# A minibinder against a putative gypsy-type transposase domain protein

The starting design is a 94-residue minibinder that lays its strands across a putative gypsy-type transposase domain-containing protein from Escallonia herrerae. All structures and outcomes here come from a computer model's prediction of binding, and none is measured.

Target sequence: MTTLDEIGVYWDMFINGSRVPLHPFFIRVLKVYGLAPGQFSPHAWHFMSFFIHQCHKLGLNPRVRVFRWFFTICTITKQVGWYFLSRRPKAKANLSPHPPSSNHHWKERFLFVKLPKSQRSEVNNVWLAECETRACNKLREIDLSETDLEHIGKLKRAEPLESRYPLSNAQLCKCGIIFPLEPQDFANEADEEEEEEEEGKNDPDKALTKP

Starting binder sequence: MLRTFDNGQVTTYEARDREGNPVLLKIDYARDEATGELVQSGAAEVPAKLDSDDRPVPDSALPDRVYQHTFDPETGERTVRELTPEEARAFLAR

Computed backbone of the complex, before any changes:
């Protein structure tokens, strides 16, 4: 298996609060669902970024089971291999009550972006990965820790934030989605060799045309 | 490459398009602190070429593509407009 130093992403992911290097919470969500980053519609990144932001505002570390208590993963009709996130009914008043509308043309702007070496083994790059949404959405109260329940309670009681537009770069910096990096960090990453990894292609539709 | 300005105004990535051509992706959002309205926002795919060290640098032979996103404060609906070359140069100079 050839090691890839890039991931395929859609341009609108960045508009909706996704950044590279990926925030640890983004990586944990991808791992729990077994998906590559490009398999989420851009609107899903809006929900994830707002969740991180709201947790930060309350002094909480974002937790995946808490996130899954508020959101479900859904298949997209006629778009096999892509997924979106939907608010559970009990979450609509608390987290992202007025999300922005979806861009129907988001698939038209696709890019390959480098990952830092430290994240290449952490990010699933199997483009044909499938999430069993029914199983992934199964979350019982017995599966939640005492800390999960505490965070859920705090998030439910928090003042809802305006969510009709994406977080600003300043907001993304404050909650740690944007990391301040020096240019030399990127050059050093380019010089390092990686261990061989079990990775697939990062864009199944374009894998055959990639140099 | 990732580059962040001190105030978090612009993020720049080394990227490639679907055809494998090098591009620099720049993302910027600015907001009027008094009104909450977006004053200047956009994302630019800056066509690039590789220099002698295989580093991407802007390719001045190709136009910059900068898209301005405006969000309706009542509905949250996004409108996207491609900036003219003059508007794009002003945006990218920041």
């Amino acid at each position: 298996m050839t090691t890839l130093d890039e991931i395929g992403v859609y341009w609108d992911m960045f508009i909706n609060g996704s950044r590279v290097p990926l925030h640890p919470f983004f990586i944990r969500v991808l791992k729990v669902y077994g998906l590559a980053p490009g398999q989420f519609s851009p609107h899903a990144w809006h929900f994830m970024s707002f969740f991180i932001h709201q947790c930060h505002k309350l002094g909480l570390n974002p937790r995946v089971r808490v996130f899954r208590w508020f959101f479900t993963i859904c298949t997209i009709t006629k778009q096999v291999g892509w997924y979106f996130l939907s608010r559970r009914p009990k979450a609509k008043a608390n987290l992202s009550p007025h999300p922005p509308s979806s861009n129907h043309h988001w698939k038209e702007r696709f890019l390959f972006v480098k990952l830092p070496k430290s994240q290449r083994s952490e990010v699933n790059n199997v483009w044909l990965a499938e999430c069993e949404t029914r199983a992934c959405n199964k979350l019982r109260e017995i599966d939640l820790s005492e800390t999960d329940l505490e965070h859920i309670g705090k998030l439910k009681r928090a003042e809802p934030l305006e969510s009709r537009y994406p977080l600003s770069n300043a907001q993304l910096c404050k909650c740690g989605i944007i990391f301040p990096l020096e240019p030399q960090d990127f050059a050093n990453e380019a010089d390092e060799e990686e261990e061989e990894e079990e990775e697939g292609k990062n864009d199944p539709d374009k894998a055959l045309t990639k140099p | 490459m990732l580059r962040t300005f001190d105030n978090g105004q612009v993020t720049t990535y080394e990227a490639r398009d679907r055809e494998g051509n090098p591009v620099l992706l720049k993302i910027d959002y600015a907001r009027d602190e008094a009104t909450g309205e977006l004053v200047q926002s956009g994302a630019a795919e800056v066509p690039a070429k590789l220099d002698s060290d295989d580093r991407p640098v802007p390719d001045s032979a190709l136009p910059d593509r900068v898209y301005q996103h405006t969000f309706d404060p009542e509905t949250g609906e996004r409108t996207v407009r491609e900036l003219t070359p003059e508007e794009a140069r002003a945006f990218l100079a920041r």

The binder's first strand runs alongside the target strand spanning F110 to K114. Binder L25, I27, Y29, A43, Y67 and H69 together cover a greasy helical patch formed by target W11, F14 and I15. Farther along, binder F71 reaches the target loop carrying Y165 and P166.

## Strands 1 and 6

What happens when binder G8→N is combined with R16→S? G8 is a loop residue with no lasting target contact, while R16 forms a salt bridge with target E6, lies against target F112 and shares a backbone hydrogen bond with it. The variant ranks worse, and the model cannot place it reliably. Serine lacks the reach and charge to pair with E6, a plausible cause, though the loss of a flexible glycine may also matter.

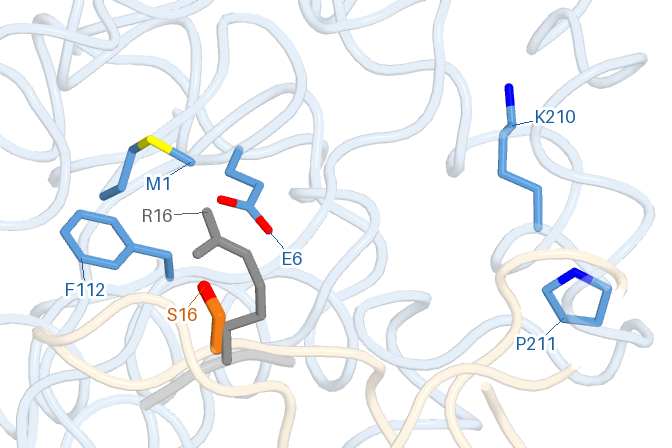
R16→S near target M1, E6 and F112, with the old side chain gray, the new one orange and target residues blue. Each close-up shows one of several predicted models, with close polar atoms joined by dashes; some don't hold up in repeat predictions, and the text doesn't count them.

How does D17→F fare, one position along? The binder's aspartate only grazes target F110, L111 and F112. This variant is predicted to bind far worse, with no dependable placement on the target. Despite the hydrophobic neighbours, a large ring may not fit, or the aspartate may help shape the end of the strand.

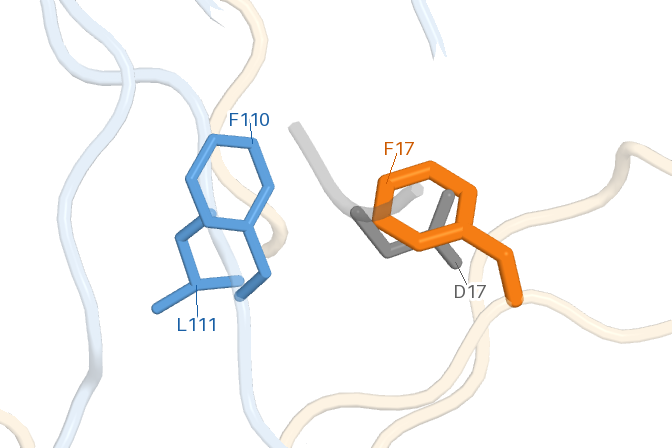
D17→F beside target F110 and L111, with the variant laid onto the earlier design's pose.

What about E77→A in the binder's sixth strand, where the glutamate brushes target S101? The ranking is essentially unchanged, and the edit is not kept. Alanine brushes S101 too, suggesting that the charge contributes little.

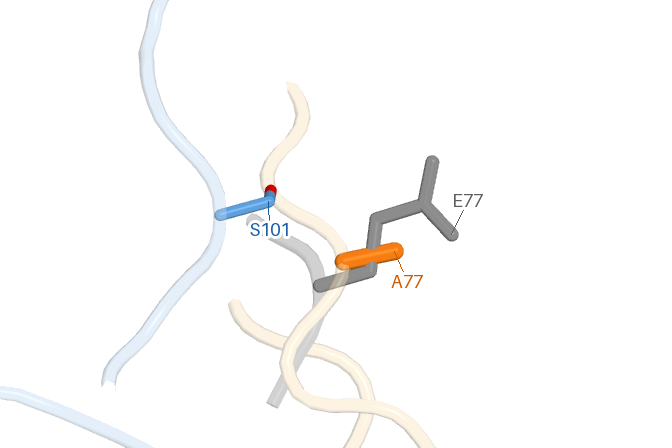
E77→A beside target S101.

Back on the first strand, what does A15→I do? Binder A15 makes only light contact with target F112 and V113. The variant ranks far worse, and no reliable complex emerges. A branched side chain probably crowds a spot where the two strands need to lie close.

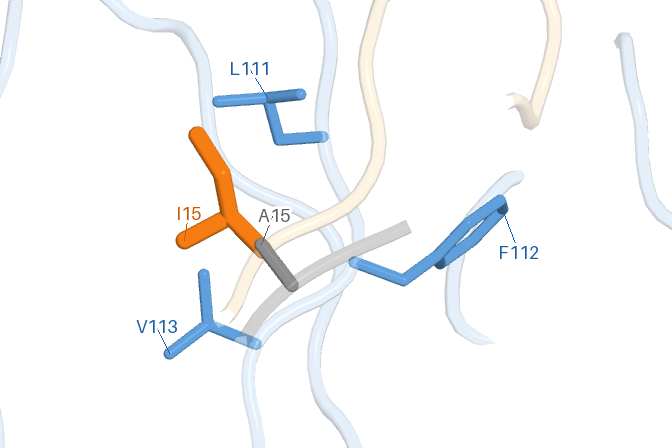
A15→I near target L111, F112 and V113, with the variant laid onto the earlier design's pose.

## Facing the target's helical patch

What follows from H69→Y together with T79→S? Binder H69 rests against target W11 and I15, while T79 has no persistent contact. The pair is predicted to bind far better and becomes the best design so far. Y69 hydrogen-bonds to target D12 and R109 and lies against D12 and I15, whereas S79 stays clear of the target. The binder also resettles, bringing its A15 and V23 against target L111 and its R16 into a hydrogen bond with the backbone of target M1. Tyrosine plausibly suits this border, offering a ring to the greasy patch and a hydroxyl to its charged rim, but neither edit is tested alone.

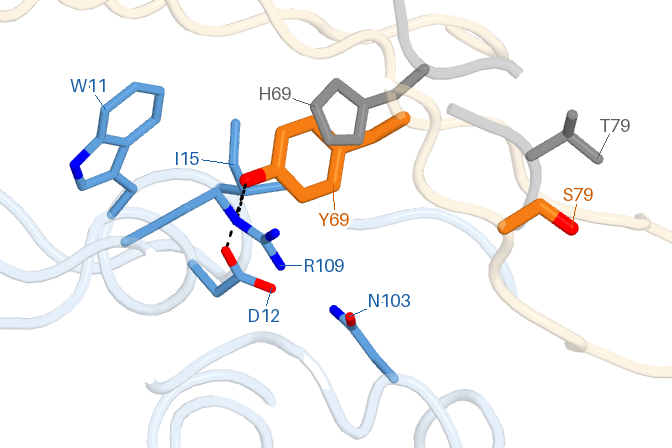
H69→Y and T79→S, with target W11, D12, I15, N103 and R109.

How does the new best respond to Y13→F? Binder Y13 sits against target F14 and V20 and hydrogen-bonds to the V20 backbone. The variant ranks far worse. F13 keeps F14 but trades V20 for target R19, and the hydrogen bond disappears. Elsewhere, binder V23, Y67 and Y69 lose packing against target L111, W11 and D12 respectively, although new contacts form near target S168 and N169. With so much rearranged, the missing hydroxyl need not be the explanation.

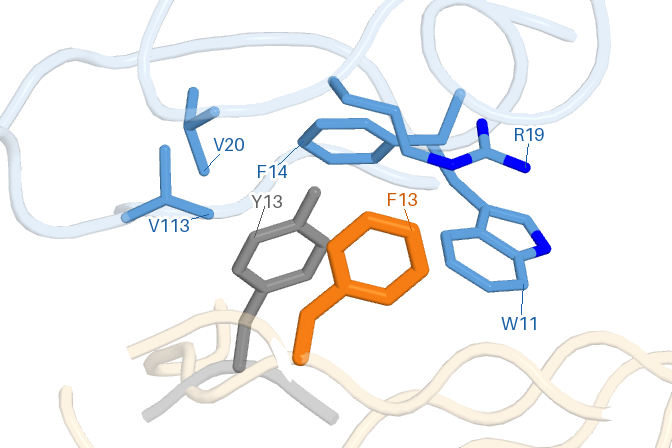
Y13→F among target W11, F14, R19, V20 and V113.

And if Y13→F comes with E74→M? Here Y13 again starts against target F14 and V20, and binder E74 hydrogen-bonds through its backbone to target R164. Predicted binding is again far worse. F13 retains only F14, M74 merely skims R164, and binder V23 leaves target L111. Since Y13→F does as poorly alone, methionine's own effect is unclear.

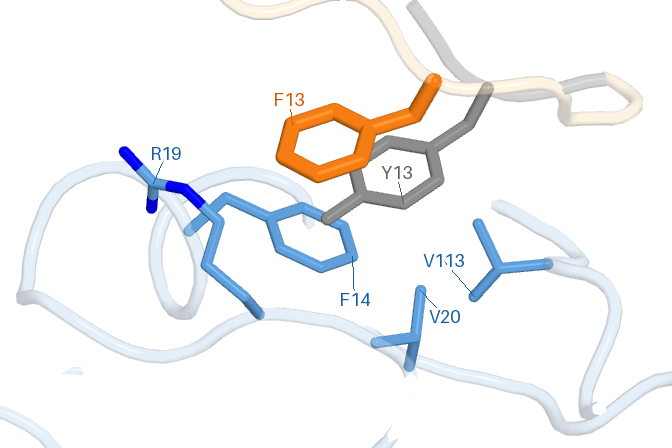
Y13→F, from the variant also carrying E74→M, near target F14, R19, V20 and V113.

## The binder's loops and the edges of the interface

What does L2→K do at the binder's amino terminus? L2 began against target P21 but has no regular partner in the best design so far. The variant ranks about level and is set aside. K2 finds no partner either, which probably explains the tolerance, and new contacts elsewhere with target I15, R19 and S168 bring no clear gain.

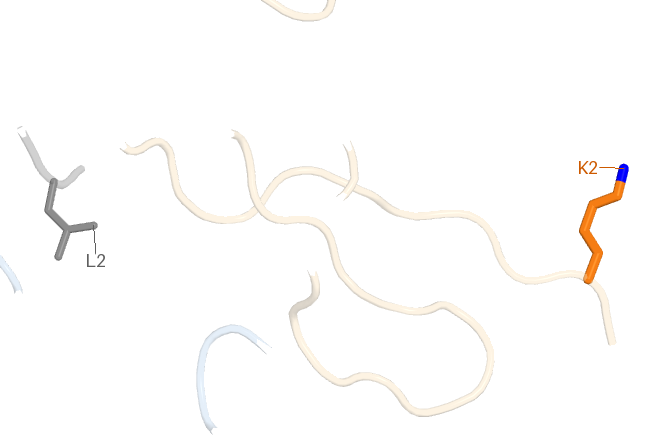
L2→K, with the old binder laid onto the new pose and no target residue close enough to draw.

How do G42→P and E77→L work out together? Binder G42 lightly touches target I15, and E77 now makes no consistent contact. This combination is predicted to bind worse. P42 loses touch with I15, L77 grazes target S101, and the binder moves, gaining contacts with target V113 and K114 while giving up its R16 bond to M1 and its V23 contact with L111. Proline lacks a backbone NH and may distort the third strand, though the leucine cannot be ruled out.

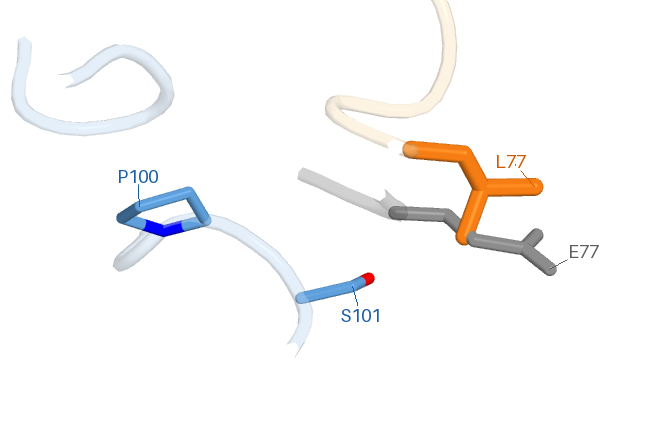
E77→L near target P100 and S101.

What about F71→K with E74→Y? Binder F71 leans on target P166, and E74 has its backbone bond to target R164. The variant ranks far worse. K71 lies against target Y165 and hydrogen-bonds to it, while Y74 makes no lasting contact. In the altered pose, binder Y69 gains target W11 but loses its packing with D12 and its bond to R109. Aromatic rings pair well with proline, so leaving P166 may be costly, but the two edits cannot be separated.

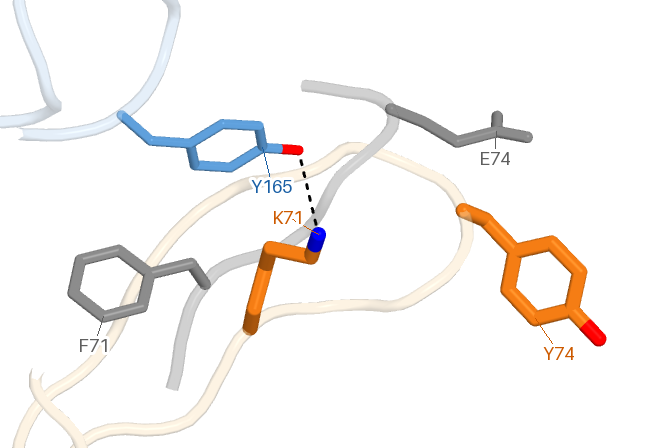
F71→K and E74→Y near target Y165, with the old binder laid onto the new pose.

What does D17→L do, where the binder's aspartate now just skims target L111 and F112? It is predicted to bind far worse, and the model finds no trustworthy arrangement. Leucine and phenylalanine both give this result, suggesting that the position suits a short polar side chain more than a hydrophobic one.

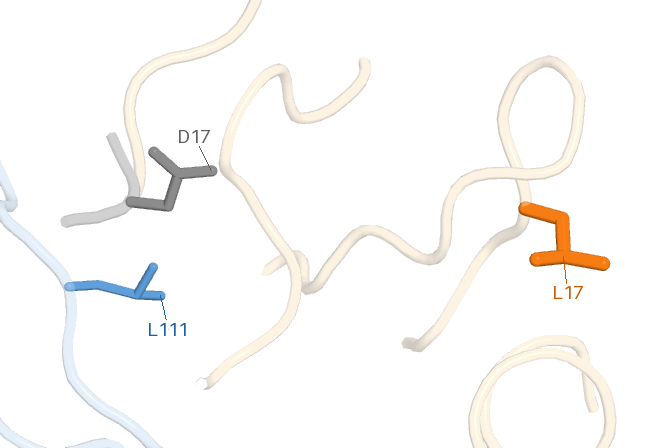
D17→L beside target L111, with the variant laid onto the earlier design's pose.

## Across the sheet and beyond it

What comes of E37→K and E45→D in the binder's third strand? E37 has no stable partner, while E45 lies against target W11. The pair ranks far worse. K37 reaches target Y165 and D45 forms a salt bridge with target R109, but the binder shifts: its A15 and V23 leave target L111, and its Y29 loses a hydrogen bond to target R19. A new salt bridge seemingly cannot offset the changed fit, whichever edit causes it.

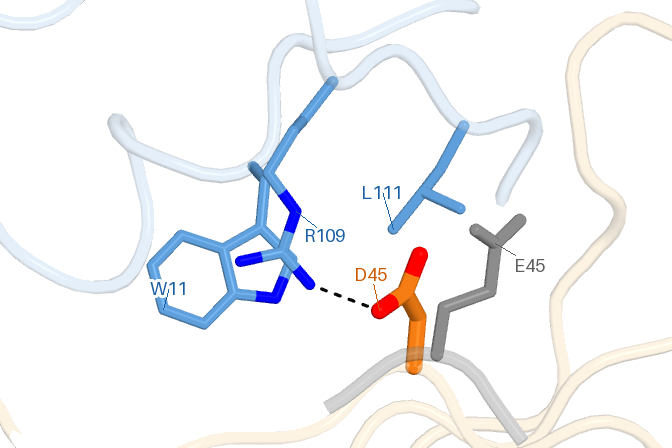
E45→D among target W11, R109 and L111.

How do R65→Y and F71→W fare? Binder R65 brushes target W11, E108 and R109, and F71 rests on target P166. Together they are predicted to bind far worse. Y65 settles against W11 and R109, and W71 moves to target Y165. Binder Y69 loses its bond to target D12, and the contacts with target M1 and L111 made by binder R16 and V23 also go. Like lysine, tryptophan at 71 leaves P166, hinting that phenylalanine fits there best, although both replacements come with a second edit.

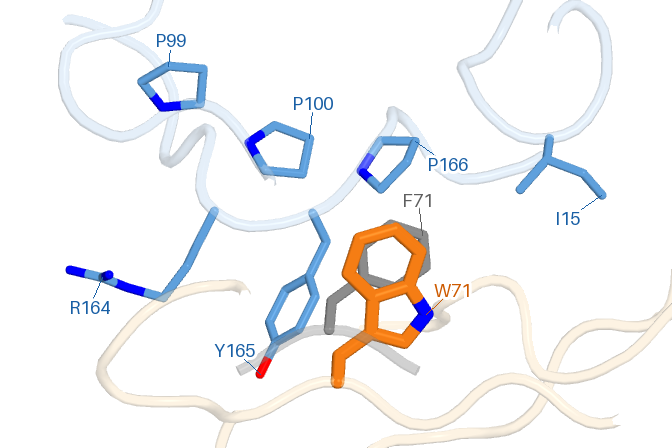
F71→W near target I15, P99, P100, R164, Y165 and P166.

What does Y13→I do in place of the binder tyrosine that contacts target F14 and V20? The ranking hardly moves, and the edit is not carried forward. I13 touches only F14. Binder V23 loses target L111 and Y69 loses target D12, while binder I27 and Q40 gain target I15 and Y29 gains S168. So neither the hydrogen bond to V20 nor those lost contacts appear indispensable. The contacts do not explain why isoleucine is tolerated when phenylalanine is not.

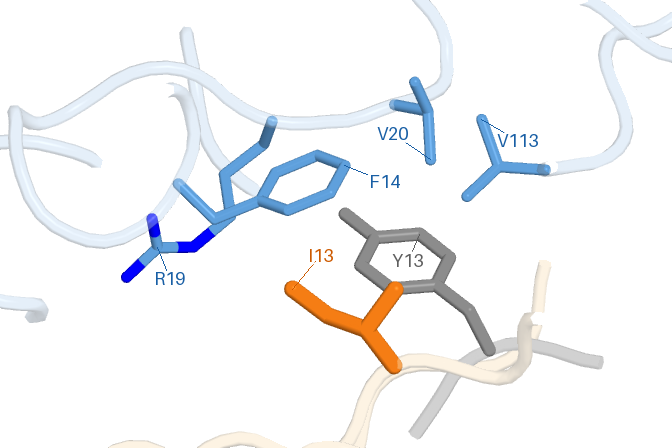
Y13→I near target F14, R19, V20 and V113.

What about T84→S, at a binder loop residue with no sustained target contact? The variant ranks better and becomes the best design so far. S84 also stays off the target, although the binder's placement changes. Any effect is presumably indirect, and the contacts offer no reason for it.

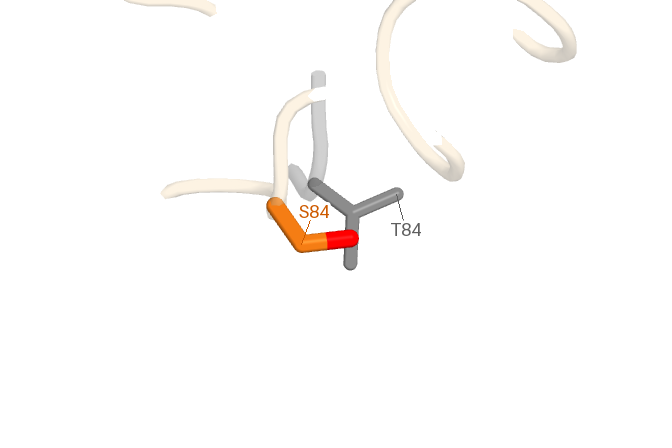
T84→S, with the old binder laid onto the new pose and no target residue close enough to draw.

## The whole interface

The best design overall carries H69→Y, T79→S and T84→S. It is predicted to bind far better than the start, and the model is confident of its interface.

Final binder sequence: MLRTFDNGQVTTYEARDREGNPVLLKIDYARDEATGELVQSGAAEVPAKLDSDDRPVPDSALPDRVYQYTFDPETGERSVRELSPEEARAFLAR

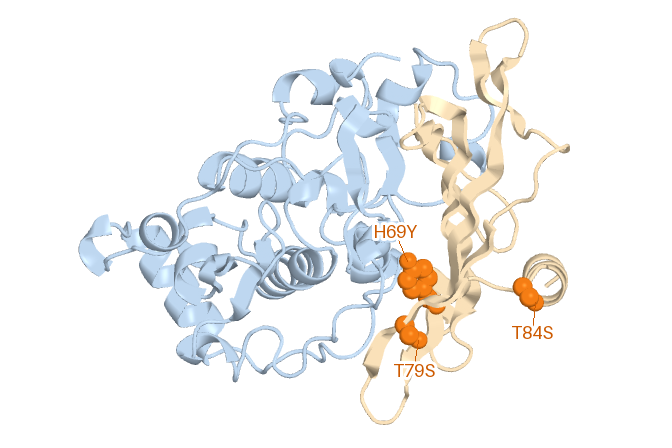
The final complex, with the target pale blue, the binder pale orange and side chains that differ from the start as orange spheres.

The predictions favor a binder strand that pairs closely with target F112 through K114, with binder E14 and R16 supplying charges opposite to target K114 and E6, and a small A15 tucked against target L111 and V113. They favor hydrophobic cover for target W11, F14 and I15, supplied by binder L25, I27, A43 and Y67, with Y69 resting on I15 and hydrogen-bonding to target D12. Binder position 13 accepts tyrosine or isoleucine against target F14. Binder F71 sits on target P166, while binder residues 37 to 39 meet the target stretch from P166 to N169.

The predictions disfavor isoleucine at binder position 15, large hydrophobic residues at 17 and phenylalanine at 13. More tentatively, since these edits come in pairs, they argue against removing binder R16 or F71, shortening E45 or putting proline at 42.